Engineer: What is the target, and where does the binder sit?

Analyst: It is a bacterial protein containing an HMA (heavy-metal-associated) domain. The binder, a nanobody, sits on a patch of helices and loops.

Engineer: Here is the target sequence: METKFTVPEISCGHCKETIESTVGSIVSVESVTVDIDQKLVDVKSTNDLDLSLVSEMLDEQGYTVVESS

And the starting nanobody: QVQLVESGGGMVQPGGSLRLSCAASGFTDDDYYDSWVRRAPGKGPEWVSDINYDGTKIWYADSVKGRFTISRDNAKNTLYLQMNSLKPEDTALYYCARLDPSKGPLPDHWGQGTQVTVSS

Here is the predicted structure of the unmutated complex.
Amino acid sequence: METKFTVPEISCGHCKETIESTVGSIVSVESVTVDIDQKLVDVKSTNDLDLSLVSEMLDEQGYTVVESS
Amino acid sequence: QVQLVESGGGMVQPGGSLRLSCAASGFTDDDYYDSWVRRAPGKGPEWVSDINYDGTKIWYADSVKGRFTISRDNAKNTLYLQMNSLKPEDTALYYCARLDPSKGPLPDHWGQGTQVTVSS
């Protein structure tokens, strides 16, 4: 399963690493890829990703999830 | 009281080298991230490189990997960017910035910028 979303606060390599670690802690997540310039997060998972959970986890770190369809 | 001051910019021919410095003062915290960000004429900000407070983690934009090296000297509270193999597209105003992750995901302090011009 592949889920893509935008996080407007992405601005640096640290941002990329934080998002990768946070989302990657979810058991069903196989990989997380962040494009810093496009502010795009691409998640590959074994199941459909719970985007509400992802949004809450990232919001606690100050990151806003915007779905890019 | 908190201040970042860039220096070391200038005009250089393509293929040349420059070393930028960013002097930090007034900070009392550890666990922060320092960045170089550049803004070319008529363009928005473009992230270049990050380094964490003790230099153990380093990140580069794909456009600069292999050419630029970020470093820090904590005894001097100074951040560096060594720029080699410069290209005309590297022409920009280069800023240093500091991010305190406890205050959010965006840098909370910026310098004034130092101009780098790569022209034949």

Analyst: Numbering is sequential along each chain, not an antibody scheme. All structures and outcomes are computed, and none is confirmed by experiment.

At the start, the binder's Asp50 hydrogen-bonds to the backbone of target Gly13 and His14, while its Tyr33, Trp47 and Trp59 pack around that stretch. In CDR3, Pro105 rests against target Glu9, Gly62 and Tyr63, and Leu106 against Glu9.

Engineer: What comes of the first step, Y33H, D50M, W59D and P105V?

Analyst: The modelled interface deteriorates. The variant cannot be placed reliably, so its contacts are unknown. Losing Asp50's hydrogen bonds and two large rings around target His14 is a plausible cause.

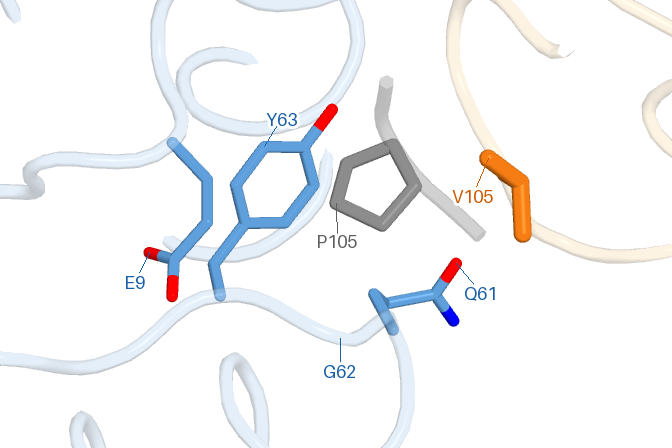
P105V is superposed near target Glu9, Gly62 and Tyr63, with the old side chain gray, the new orange and target residues blue. Here and below, any dashes link polar atoms that lie close in one sampled model; the text follows the consensus of the predictions, so the two can differ.

Engineer: And P105R with L106N?

Analyst: Again the modelled interface deteriorates, with no dependable pose. Two nonpolar binder residues that lie against target Glu9 become polar, which may cost packing in this sequence.

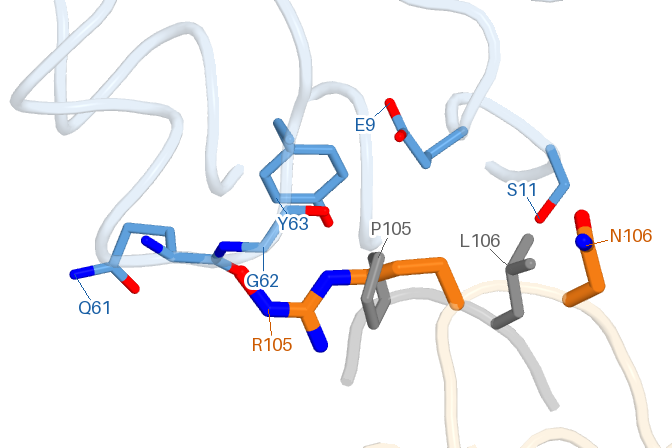
P105R and L106N appear beside target Glu9, Gly62 and Tyr63.

Engineer: What about D50N, W59R, P105D and P107V?

Analyst: These make the modelled interface deteriorate, leaving its geometry uncertain. The binder gives up Asp50's charge and Trp59's ring, and Asp105 could repel target Glu9, but the effects cannot be separated.

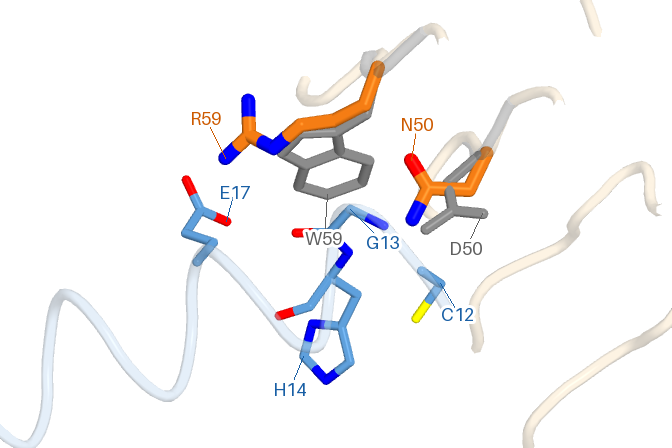
W59R and D50N are superposed near target Gly13, His14 and Glu17.

Engineer: How do W59H and L99T fare?

Analyst: The modelled interface holds about level. Binder Trp59 covers target Gly13, His14 and Glu17, whereas the smaller histidine reaches only Gly13. Thr99 loses leucine's faint touch on target His14, and binder Asp50 shifts its packing from Cys12 to Gly13. The large ring seems dispensable here, though neither change is kept.

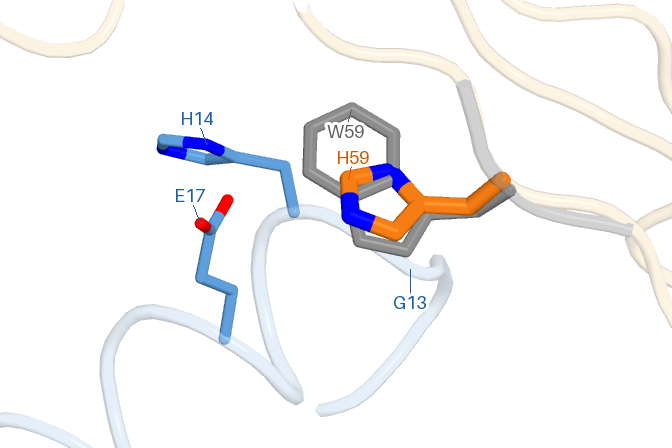
W59H is shown with target Gly13, His14 and Glu17.

Engineer: What do Y33N and L99Q do?

Analyst: They leave the modelled interface essentially unchanged. Asn33 lies against target His14 as tyrosine does, and Gln99 grazes it as leucine does. The preserved contacts may explain the tie, and neither change carries forward.

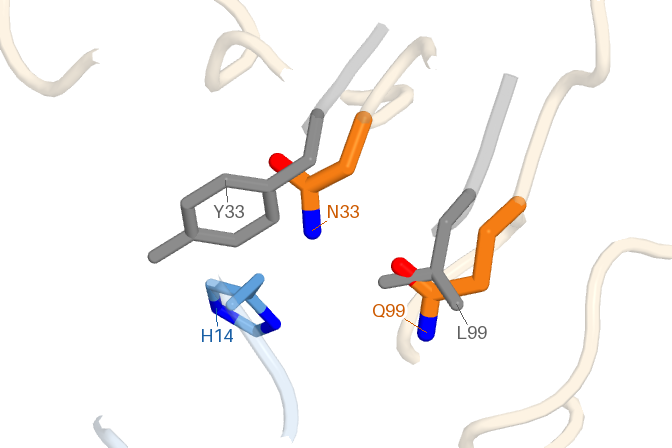
Y33N and L99Q are drawn beside target His14.

Engineer: And S35Y with P105T?

Analyst: The modelled interface is about as before. The bulkier Tyr35 turns a marginal contact with target Cys12 into packing, but binder Asp50 loses its own contact there. Thr105 keeps proline's contacts with target Gly62 and Tyr63 and drops Glu9. Gains and losses may cancel, and the start remains the parent sequence.

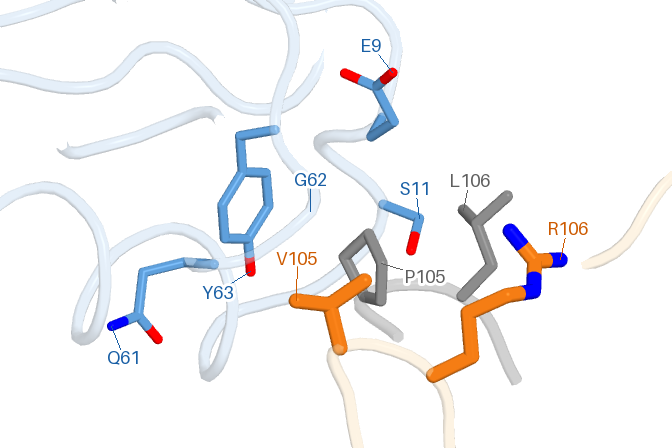
P105V and L106R appear near target Glu9, Gly62 and Tyr63.

Engineer: Does that account cover K57Y, W59S, P105V and L106R, the step that comes just before S35Y and P105T?

Analyst: No, that is a separate variant of the start, and its modelled interface deteriorates without a trustworthy pose. It replaces binder Trp59, Pro105 and Leu106 together, which may strip packing from both the His14 and Glu9 sides of the target. It is discarded, as is the pair S35Y and P105T.

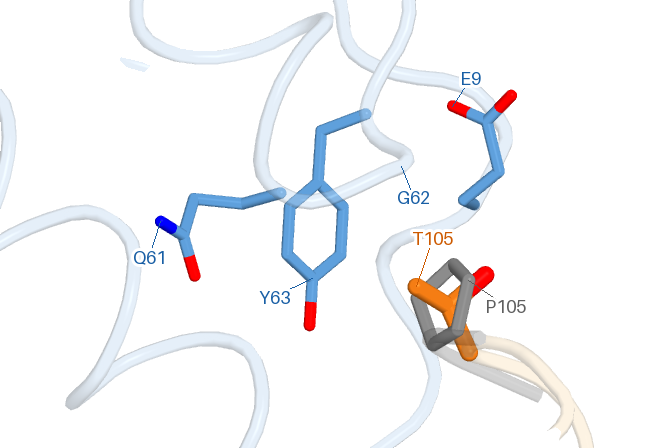
P105T is shown with target Glu9, Gly62 and Tyr63.

Engineer: What follows from S35I, K57R, L99K and L106N?

Analyst: The modelled interface improves, and this becomes the parent sequence. Three glancing contacts firm up: Ile35 packs against target Cys12, Arg57 forms a salt bridge with Glu17, and Lys99 hydrogen-bonds to His14. Asn106 retains little of leucine's contact with target Glu9. Positive charge plausibly suits this acidic target, though no single change can take the credit.

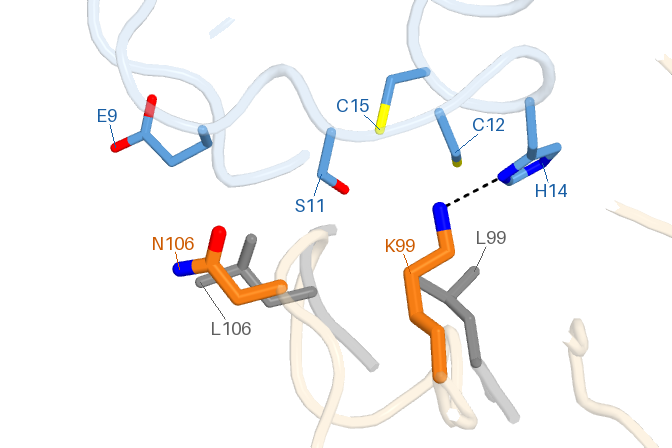
L99K and L106N are drawn with target Glu9, Cys12 and His14.

Engineer: How about D50V and N106K?

Analyst: The modelled interface deteriorates sharply, and the binder has no settled placement. Valine's side chain cannot accept Asp50's hydrogen bonds from the backbone of target Gly13 and His14. That seems likelier to matter than replacing the lightly engaged Asn106.

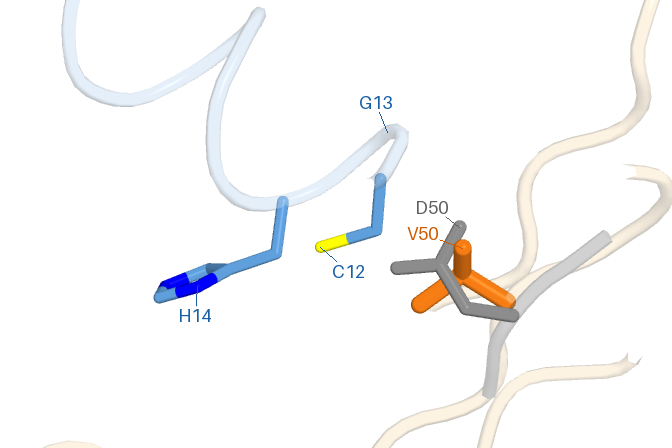
D50V is superposed beside target Cys12, Gly13 and His14.

Engineer: What happens with I58K, P101T, P105R and P107Y?

Analyst: The modelled interface improves greatly, and all four enter the parent sequence. Where proline only packs, Arg105 forms salt bridges with target Glu9 and Asp59 and hydrogen-bonds to Thr64 and the Gly62 backbone. Binder Lys99 trades target His14 for Ser11, Cys12 and the Glu9 backbone.

The other three new residues make no lasting contact, so arginine is the likely contributor. Yet P105R with L106N fares poorly in the starting sequence, which suggests that it needs the surrounding changes.

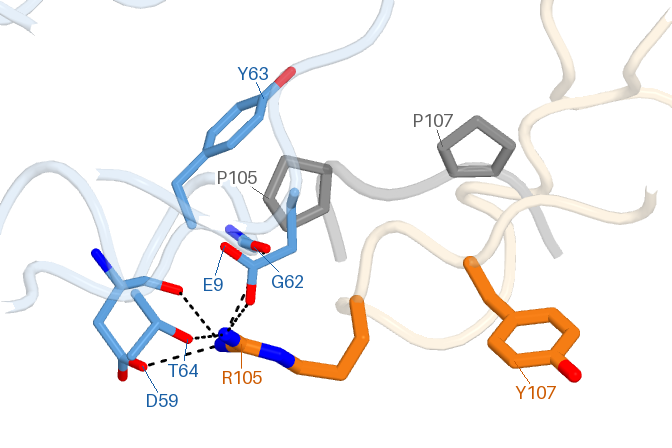
P105R and P107Y are superposed near target Glu9, Asp59, Gly62 and Thr64.

Engineer: And Y53W with D100V?

Analyst: With these the modelled interface improves, and both join the parent sequence. Neither position steadily touches the target before or after. Binder Asn106 shifts its packing from target Tyr63 to Gly62, but the contacts do not really explain the gain.

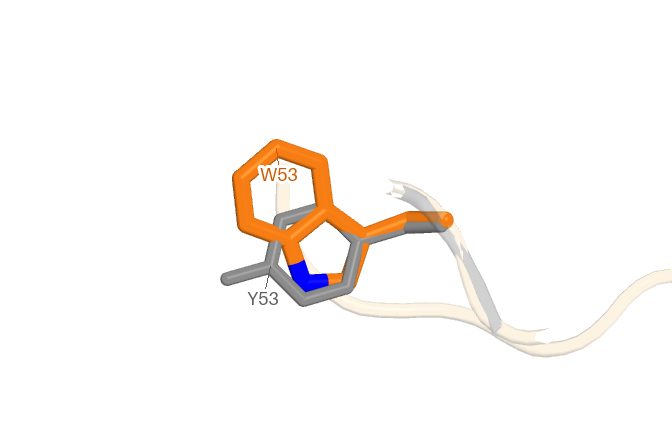
Y53W is shown with no target residue close enough to draw.

Engineer: What about Y33F, R57S, G104Y and R105K?

Analyst: The modelled interface deteriorates badly. Phe33 still lies against target His14 but lacks the hydroxyl for a hydrogen bond, and Ser57 loses the salt bridge to Glu17. Neither Tyr104 nor Lys105 holds a target contact, so arginine's whole network goes despite the conserved charge.

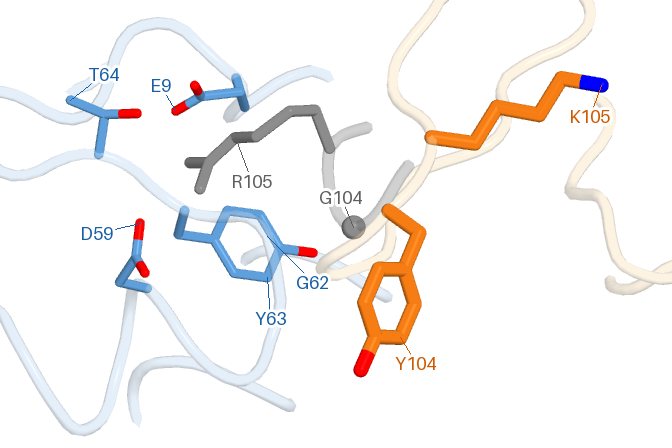
R105K and G104Y appear with target Glu9, Asp59, Gly62 and Thr64.

Engineer: How do W53Y, K99E, N106L and D108H turn out?

Analyst: They bring a large deterioration in the modelled interface. Glu99 hydrogen-bonds to target Ser11 and His14 but loses lysine's contacts with Glu9 and both cysteines. Leu106 packs without asparagine's hydrogen bonds to the target's Gln61 and Gly62 backbone, while His108 keeps the bond to Ser11. Binder Arg105, though unchanged, loses target Glu9 and Thr64, hinting that these CDR3 residues support one another.

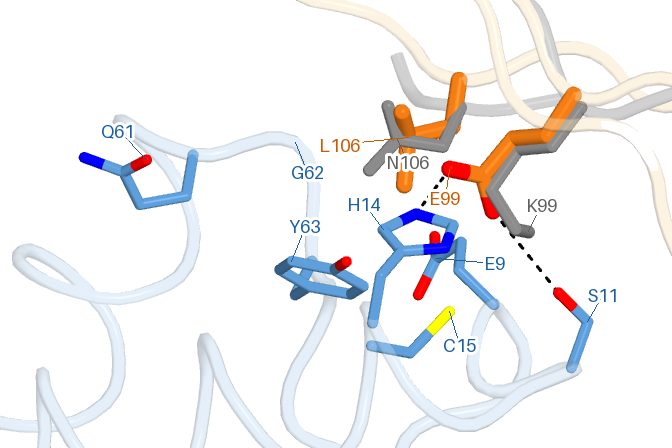
K99E and N106L are shown near target Glu9, Ser11, His14 and Gly62.

Engineer: And Y33D, D50N, R57Y and R105E?

Analyst: Here the modelled interface deteriorates severely, and no reliable pose emerges. Both of the binder's salt-bridging arginines disappear, and Glu105 would probably repel target Glu9 and Asp59. Its hydrogen bonds around target His14 may suffer too.

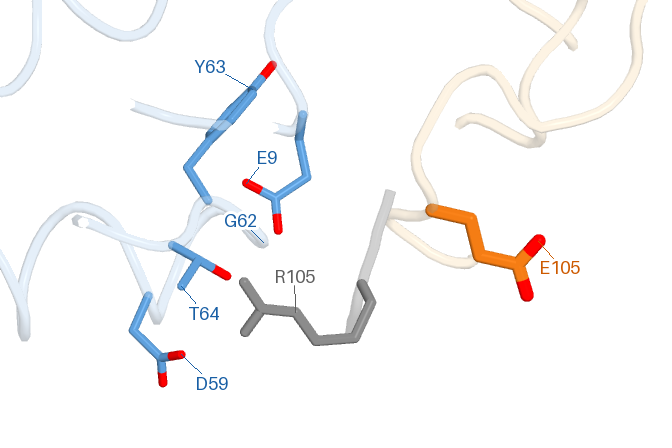
R105E is superposed beside target Glu9, Asp59 and Thr64.

Engineer: What do G104A, R105K, N106H and D108A give?

Analyst: The modelled interface deteriorates steeply. Lys105 keeps target Asp59 and Thr64 but misses Glu9 and Gly62, perhaps because one amine cannot span as many partners as arginine's broad guanidinium group. His106 keeps the backbone bond to target Gln61 but not Gly62, and Ala108 loses the bond to Ser11, so the blame may be shared.

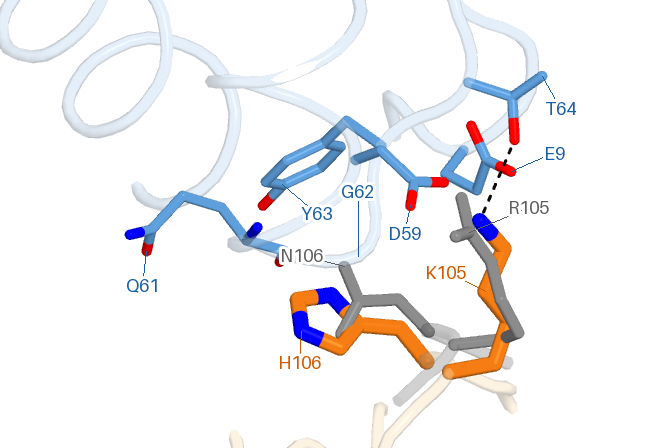
R105K and N106H are drawn with target Glu9, Asp59, Gln61 and Gly62.

Engineer: What about K99L, V100N, R105P and N106I?

Analyst: The modelled interface deteriorates by a wide margin. Leu99 only brushes target Cys12 and Cys15, Pro105 merely rests on Glu9, and Ile106 disengages. Binder Asp108 also loses its bond to target Ser11. Nonpolar side chains apparently cannot replace this polar network.

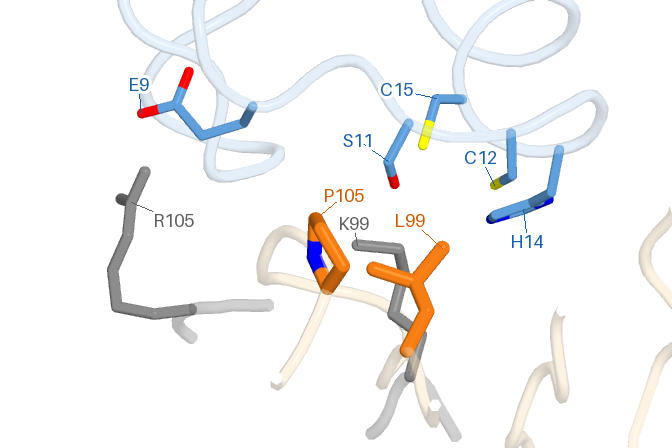
R105P and K99L are superposed near target Glu9, Ser11, Cys12 and Cys15.

Engineer: Which design is best overall?

Analyst: It is the parent sequence carrying S35I, Y53W, K57R, I58K, L99K, D100V, P101T, P105R, L106N and P107Y. Its modelled interface is confident and greatly improved over the start: QVQLVESGGGMVQPGGSLRLSCAASGFTDDDYYDIWVRRAPGKGPEWVSDINWDGTRKWYADSVKGRFTISRDNAKNTLYLQMNSLKPEDTALYYCARKVTSKGRNYDHWGQGTQVTVSS

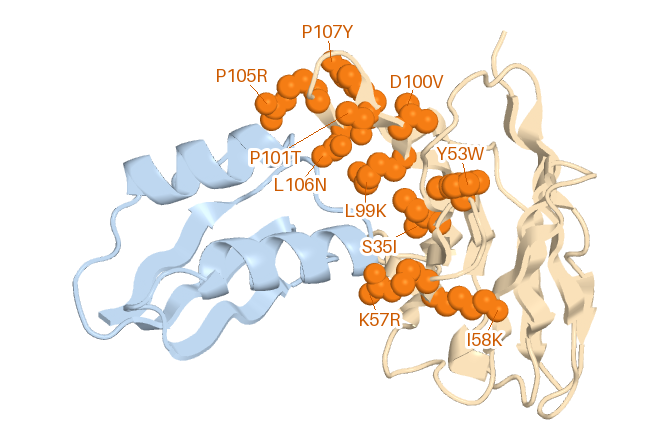
The whole final complex has the target pale blue, the binder pale orange and side chains that differ from the start as orange spheres.

Engineer: So what does this target want from a binder?

Analyst: The predictions favor long, positive side chains and well-placed hydrogen bonds. In CDR3, that means Arg105 bridging target Glu9 and Asp59, Lys99 reaching Ser11 and the cysteines, Asn106 bonding to the Gln61 and Gly62 backbone, and Asp108 bonding to Ser11. From CDR2, Arg57 pairs with target Glu17.

They also favor binder Asp50 at target Gly13 and His14, where backbone amides at the start of a helix would suit a carboxylate. Around it, the binder's Tyr33, Ile35, Trp47 and Trp59 supply packing, although smaller residues at 33 and 59 are tolerated in the starting sequence.

The predictions argue against replacing Asp50, swapping Arg105 even for lysine, or putting acidic residues at binder positions 99 and 105. Since every step combines changes, each of these preferences remains an inference.